# Side-chain replacements in a minibinder against YjhB

The target is the ADP-ribose pyrophosphatase YjhB, a NUDIX family protein from Rhizobiaceae.

Target sequence: MTASPPPALASSAIVVRNGRYLLVRRSKPPSADMFAFPGGRAEPGETPAETAVRELFEETGITGSVPVLFATYDLPVDTADGAGGRHFFLSVFRVEADIDAEAVAGDDAASLGWYTAAEIADLPAPPSVRDCIARLEAMRE

Starting binder sequence: NVSKEELEEIRRKIVKEIRKKYPEAERIEVYFYPSDKVILIVAIIREDEEKGEYKVAFFKIERQ

Folding the sequences together gives this model.
Amino acid sequence: MTASPPPALASSAIVVRNGRYLLVRRSKPPSADMFAFPGGRAEPGETPAETAVRELFEETGITGSVPVLFATYDLPVDTADGAGGRHFFLSVFRVEADIDAEAVAGDDAASLGWYTAAEIADLPAPPSVRDCIARLEAMRE
Amino acid sequence: NVSKEELEEIRRKIVKEIRKKYPEAERIEVYFYPSDKVILIVAIIREDEEKGEYKVAFFKIERQ
Repeated sequence: MTASPPPALASSAIVVRNGRYLLVRRSKPPSADMFAFPGGRAEPGETPAETAVRELFEETGITGSVPVLFATYDLPVDTADGAGGRHFFLSVFRVEADIDAEAVAGDDAASLGWYTAAEIADLPAPPSVRDCIARLEAMRE
Repeated sequence: NVSKEELEEIRRKIVKEIRKKYPEAERIEVYFYPSDKVILIVAIIREDEEKGEYKVAFFKIERQ
């Protein structure tokens, strides 16, 4: 029985500047107040790499380049809609950005920021974000 | 356009190529995501299910 639908595809982008990671604060339940890498669902026809770069721009105004796959996660579907039955497959990319790139002004400034690993340890963040940060920090030794 | 039979042949070719690169993969799952202009193909390559180790490969086929 292989009738299960394909997993929904999502991607996120890790951008590092001066030892700080770009995170977006979620504003809606169930993840309200969670801090995550910029990211979201793939649009039709997008590769995971394309999704990561597009979502980075949409959420932060930063034009990213050279996406390199860093991590993947097989995540359960939120059953809040009552349907259930499929999973998200999350692809996390390291993405380069112009050193002078700036976040989108105004509302986005209140909803995004640059955090050190030490600061992130004190923030509510998903397990995937914590795993990525831990691995990246270990590589900096 | 691409028939189900053609998609299955493509799946077999992709699995064969992935086995060459990842000969010890425990499981290879190939998914098709059709859209108006392309069919996106994603292969999830499970090298060690106990450790949760995954690789991903993706390909596009243009629809005509």

All structures and binding outcomes described here are computed predictions, and none has been measured.

1. The starting binder is the first working design, and the first mutant changes it by R46N and Y54F. R46, on the binder's second strand, forms a salt bridge with target D74, while Y54, on the third strand, lies against the same aspartate. Predicted binding is reduced. The mutant cannot be placed reliably on the target. Asparagine lacks arginine's charge and reach, and phenylalanine lacks tyrosine's hydroxyl, so either replacement could be responsible.

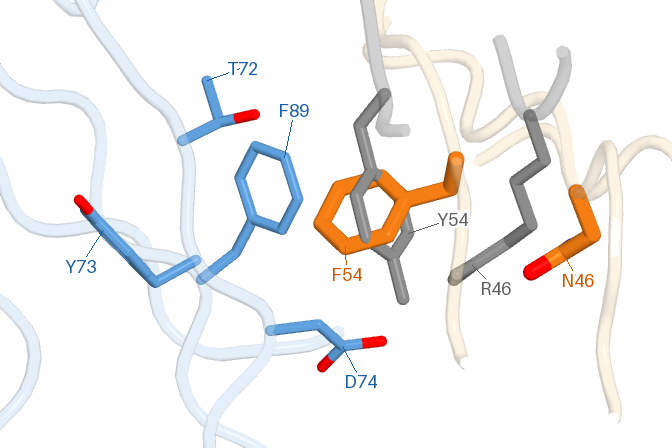
Binder replacements R46N and Y54F near target T72, Y73, D74 and F89, with old side chains in gray, new ones in orange and target residues in blue. Only one of the repeated predictions is pictured each time, with dashes for its possible hydrogen bonds; some don't hold up in repeat predictions, and the text doesn't count them.

2. F32W enlarges an aromatic residue on the binder's first strand that only grazes target P6. The replacement is predicted to be severely damaging, and no dependable binding arrangement emerges. So marginal a contact does not explain the result, although the larger ring might fit poorly within the binder's own fold.

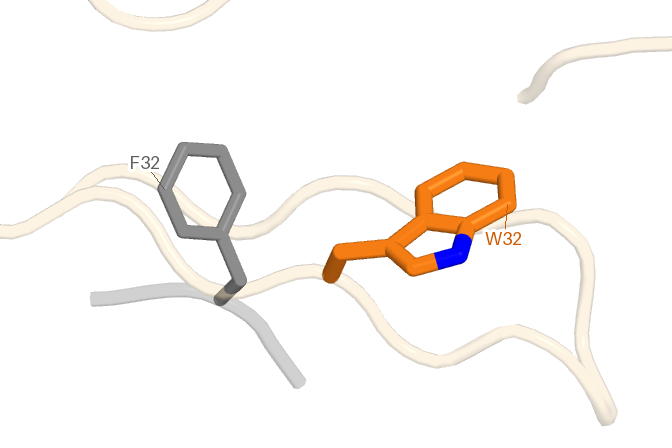
Binder F32W, overlaid on the working design's pose, with no target residue near enough to show.

3. F58Y adds a hydroxyl to a third-strand ring that rests against target T47 and P48, where a loop enters a helix. Predicted binding is essentially unchanged. Tyrosine touches the same residues, which suggests that the ring supplies the contact and the hydroxyl adds little. The working design keeps F58.

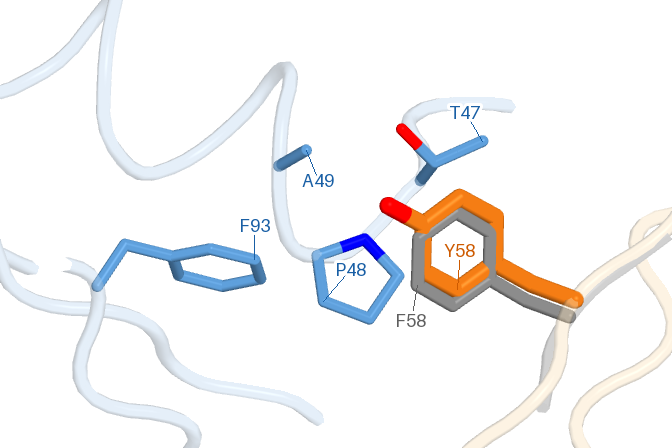
Binder F58Y beside target T47, P48, A49 and F93.

4. This mutant combines F58Y with I44F. Binder I44, on the second strand, meets target F89, while F58 meets target T47 and P48. The predicted effect is strongly negative, and the binder's position becomes uncertain. Because F58Y alone is predicted to be tolerated, the damage points to I44F, by itself or in this combination. A rigid phenyl ring may be too bulky for the space beside F89.

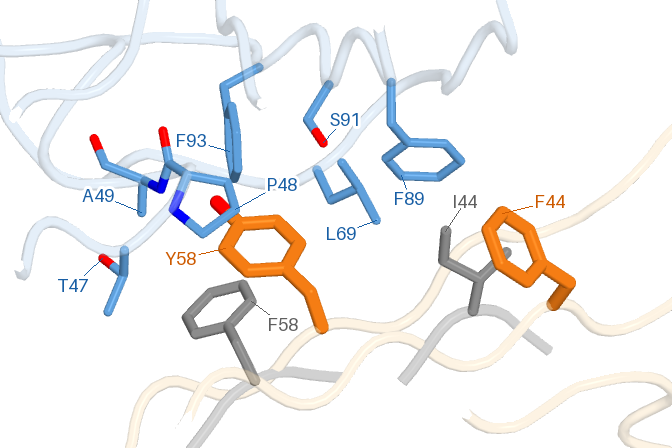
Binder I44F and F58Y, overlaid on the working design's pose, with target residues including T47, P48, L69 and F89.

5. Y33V and S35L alter the binder's first strand and the following loop. Y33 covers target P6, P7 and L9 and hydrogen-bonds to the P7 backbone, while S35 touches target P44. The pair is predicted to diminish binding greatly, leaving no trustworthy model of the complex. Valine has neither a broad ring nor a hydroxyl, and leucine may crowd the loop, but their effects cannot be separated.

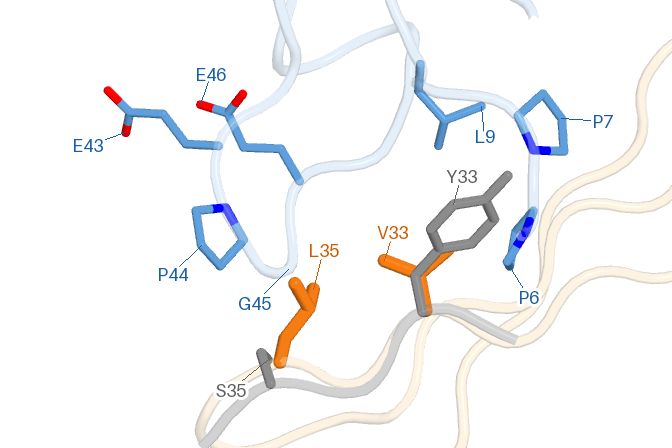
Binder Y33V and S35L, overlaid on the working design's pose, near target P6, P7, L9 and the loop around P44.

6. E17K reverses a charge in the binder's first helix, at a position without persistent target contact, and I44L reshapes the side chain against target F89. Predicted binding is improved, and both replacements enter the working design. K17 still makes no lasting contact, and L44 stays on F89. Elsewhere, binder V42 now meets target L9 and F89, and binder Y54 gains a hydrogen bond to the target T72 backbone. In exchange, binder V56 leaves target L69, F58 leaves target T47, and K60 loses its hydrogen bond to the target G45 backbone. Leucine branches farther from the backbone than isoleucine and may let the sheet settle differently, although E17K could also contribute.

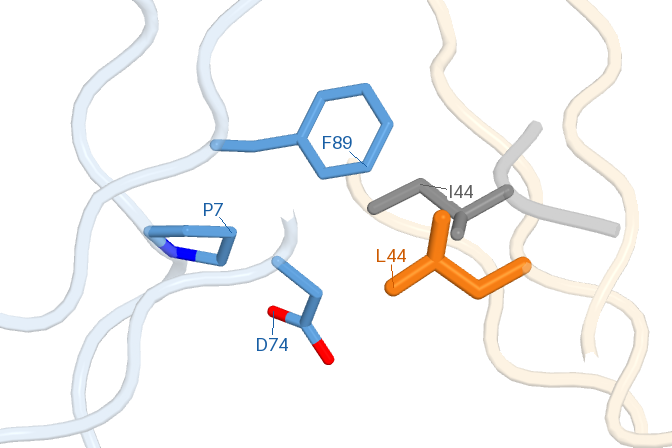
Binder I44L with target P7, D74 and F89.

7. Y31S removes a first-strand ring that lies over target P6 and P7. The predicted effect is strongly negative, and the mutant finds no well-defined position. Aromatic rings often stack favorably against proline, and serine is probably too small to replace that surface.

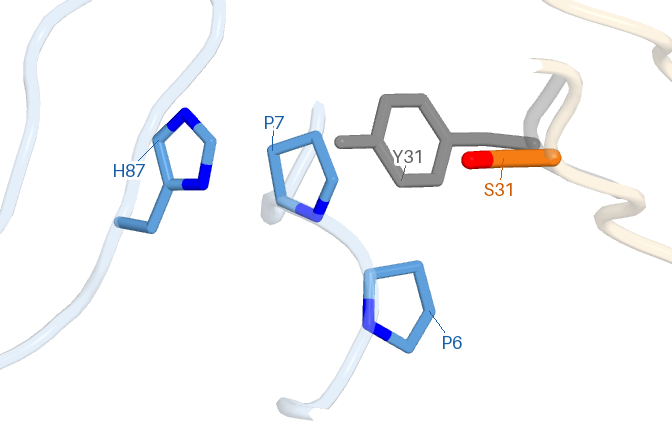
Binder Y31S, overlaid on the working design's pose, near target P6, P7 and H87.

8. Y33M and F58L exchange aromatic rings for flexible nonpolar chains. Binder Y33 lies along target P6, P7 and L9, and F58 now contacts target P48 and F89. Predicted binding is greatly reduced, with no reliable placement. Hydrophobicity alone seems insufficient at one or both positions, but this mutant cannot show which.

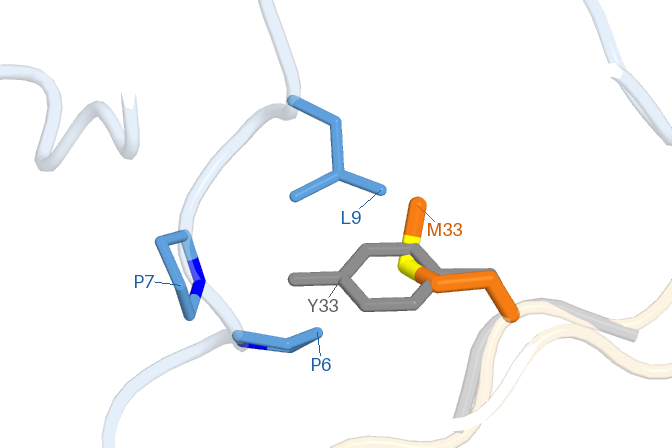
Binder Y33M, overlaid on the working design's pose, beside target P6, P7 and L9.

9. F58E puts a carboxylate in place of the ring against target P48 and F89. It is predicted to be highly damaging. The glutamate touches target T47 and P48, and the binder shifts. Binder V42 parts from target L9, R46 loses its salt bridge to target D74, and Y54 loses its hydrogen bond to the target T72 backbone. A charge probably suits this nonpolar patch poorly, and the ring may help to position the whole sheet.

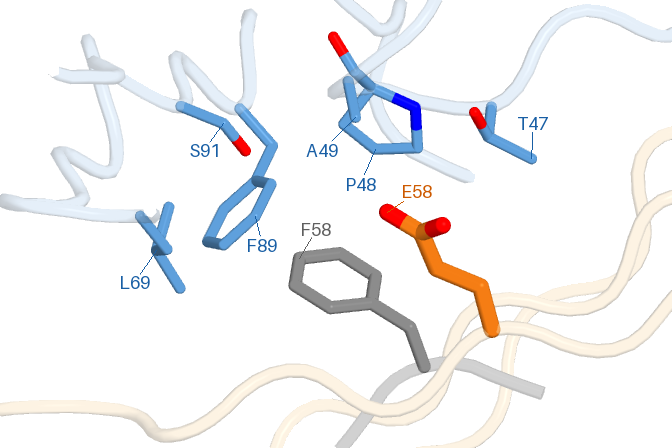
Binder F58E among target residues including T47, P48, L69 and F89.

10. Y54Q replaces a tyrosine that hydrogen-bonds to the backbone of target T72 and D74 and to the T72 side chain, while leaning on target D74 and F89. The replacement is predicted to diminish binding sharply, and no credible complex results. Glutamine can form hydrogen bonds, but it probably cannot reproduce tyrosine's combination of reach, rigidity and flat surface.

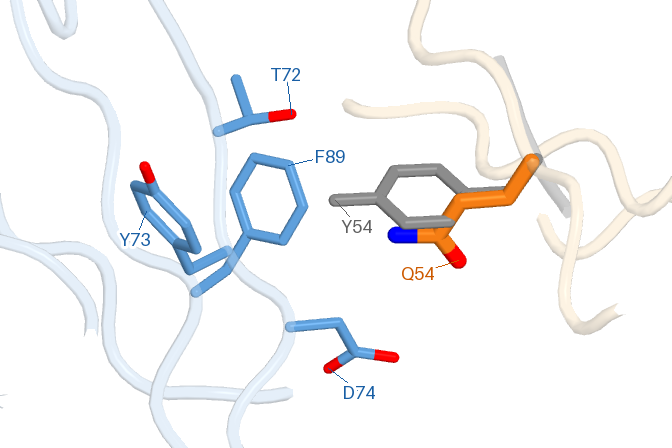
Binder Y54Q beside target T72, Y73, D74 and F89.

11. R63L changes a loop residue near the binder's C terminus that has no consistent contact with the target. Predicted binding is greatly reduced, and the binding geometry becomes uncertain. The contacts offer no explanation.

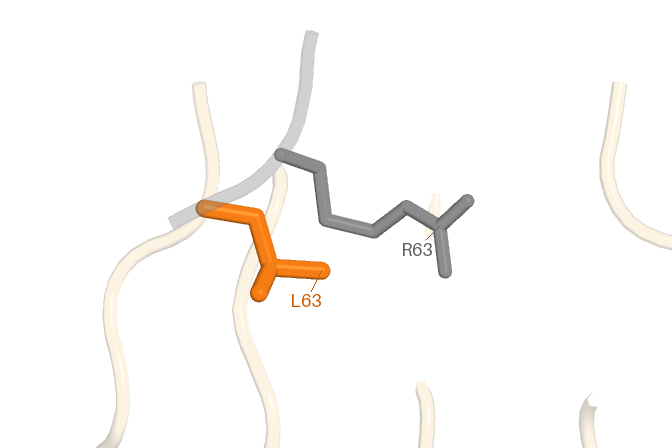
Binder R63L, overlaid on the working design's pose, with no target residue close enough to appear.

12. L40Y enlarges a second-strand side chain that sits against target T47 and P48. The predicted effect is strongly negative, and the mutant cannot be positioned with confidence. Leucine may already fill the available space, so that the longer, rigid tyrosine crowds the target loop.

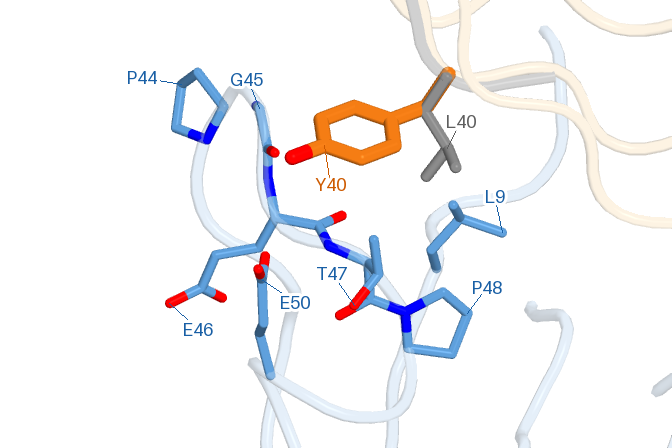
Binder L40Y, overlaid on the working design's pose, near target L9, P44 through P48, and E50.

13. Y31T and S35K change the binder ring over target P6 and P7 and the small loop residue beside target P44. Together they are predicted to be severely damaging, and no clear binding mode remains. Losing the ring is a plausible cause, given Y31S, but the long, charged lysine may carry its own penalty.

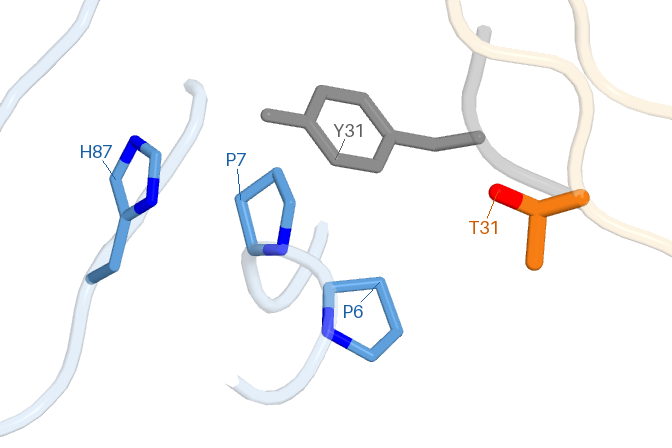
Binder Y31T, overlaid on the working design's pose, with target P6, P7 and H87.

14. K60H replaces a third-strand lysine that now only brushes target T47. Predicted binding is reduced, and histidine keeps no regular contact with the target. Lysine's length and positive charge may be useful near target E50, its salt-bridge partner in the starting design. Histidine is shorter and mostly neutral.

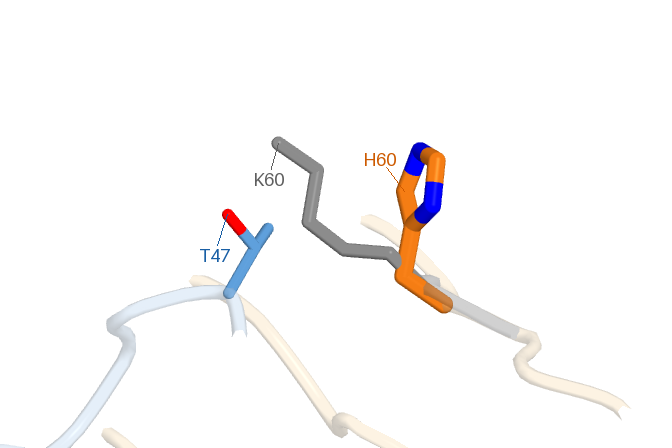
Binder K60H near target T47.

15. Y54S keeps a hydroxyl but removes the ring from the binder residue that engages target T72, D74 and F89. It is predicted to diminish binding greatly, and the complex is no longer well defined. Serine probably holds its hydroxyl too close to the backbone to reach the same partners. As with Y54Q, polarity alone appears inadequate.

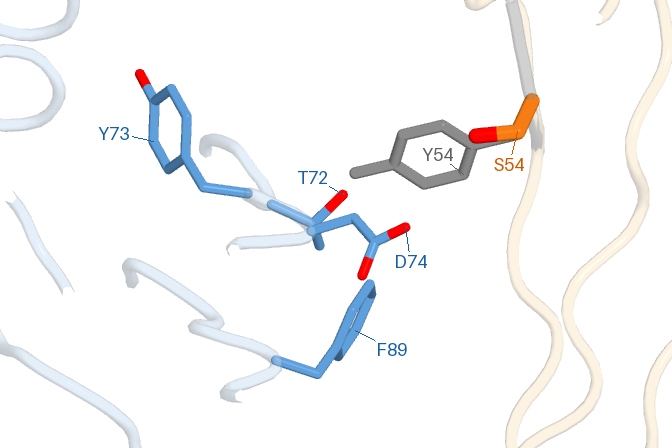
Binder Y54S, overlaid on the working design's pose, beside target T72, Y73, D74 and F89.

16. K60L puts a nonpolar side chain where lysine lightly touches target T47. The predicted effect is strongly negative, with no dependable placement. That slight contact cannot account for so large a loss. Since histidine costs less than leucine, the position may prefer a polar residue, ideally a positive one.

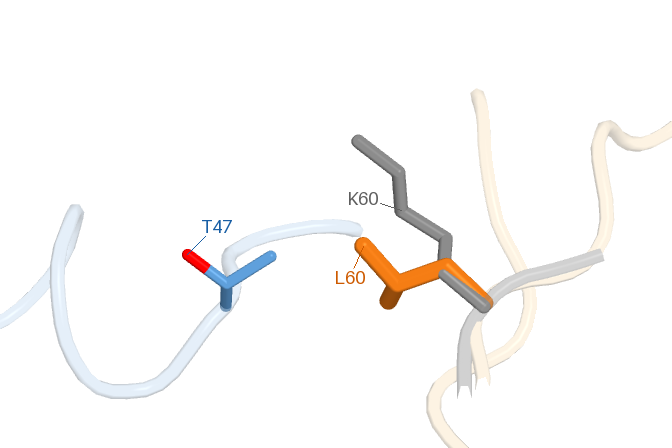
Binder K60L, overlaid on the working design's pose, near target T47.

17. V42L lengthens a second-strand side chain that contacts target L9 and F89. It is predicted to be advantageous and joins the working design. L42 keeps the contact with F89 but not the one with L9, so new partners do not explain the gain. Leucine may simply fill the space beside the F89 ring more snugly.

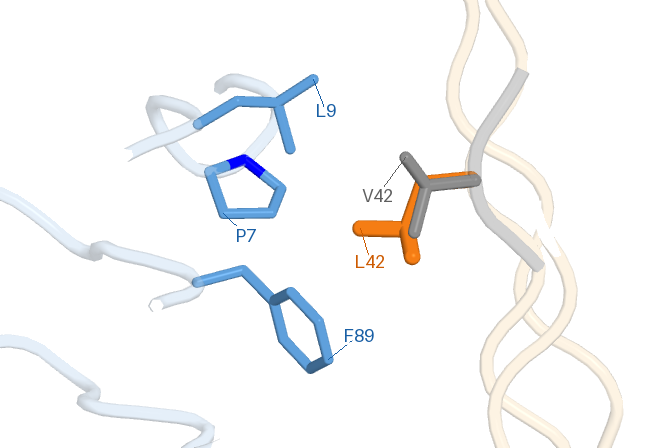
Binder V42L with target P7, L9 and F89.

18. Y31I substitutes a branched aliphatic chain for the binder ring over target P6 and P7. Predicted binding is greatly reduced. Isoleucine only skims target P6, P7 and R86. Binder L40 gains contacts with target L9 and P48, while Y54 no longer rests against target D74. Taken with the serine and threonine mutants, this suggests that the prolines call for a broad aromatic face.

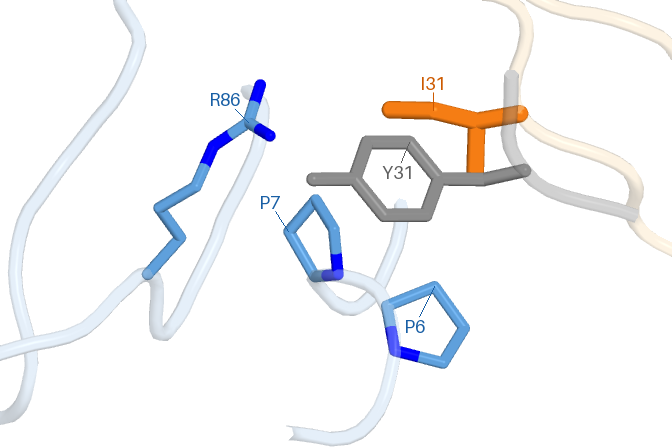
Binder Y31I beside target P6, P7 and R86.

The best design overall carries E17K, V42L and I44L. Its interface is modelled with confidence, and its predicted binding is greatly improved over the start.

Final binder sequence: NVSKEELEEIRRKIVKKIRKKYPEAERIEVYFYPSDKVILILALIREDEEKGEYKVAFFKIERQ

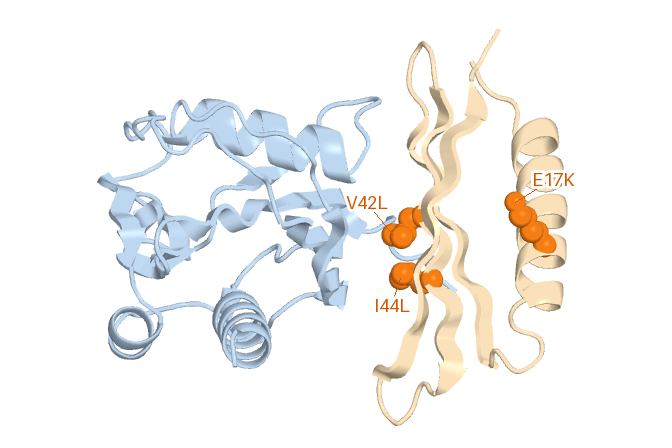
The final complex, with the target in pale blue, the binder in pale orange and the side chains from E17K, V42L and I44L as orange spheres.

The predictions favor a binder sheet that gathers nonpolar side chains around target F89. Binder L42, L44, Y54, V56 and F58 all meet this ring. Leucine is preferred to valine at binder position 42. It also suits position 44, although it appears there only together with E17K, whereas phenylalanine seems too large. Position 58, which also covers target P48, favors an aromatic ring, tolerating tyrosine in the starting design and faring poorly with glutamate.

Around this center, the predictions favor keeping the binder's tyrosines. Y31 covers target P6 and P7, and Y54 combines ring contact with hydrogen bonds to target T72 and D74. Y33 meets target P6 and L9 and bonds to the P7 backbone, though the evidence for its importance comes only from double mutants. Binder R46 supplies a positive partner for target D74, with the same caveat.

Along the target loop from P44 to T47, the favored design uses the modestly sized binder residues S35, V38 and L40, and it retains K60 nearby. The predictions argue against removing the interface rings, introducing larger aromatics at binder positions 32, 40 or 44, and exchanging binder K60 or R63 for leucine, even though these last two residues make little or no direct contact.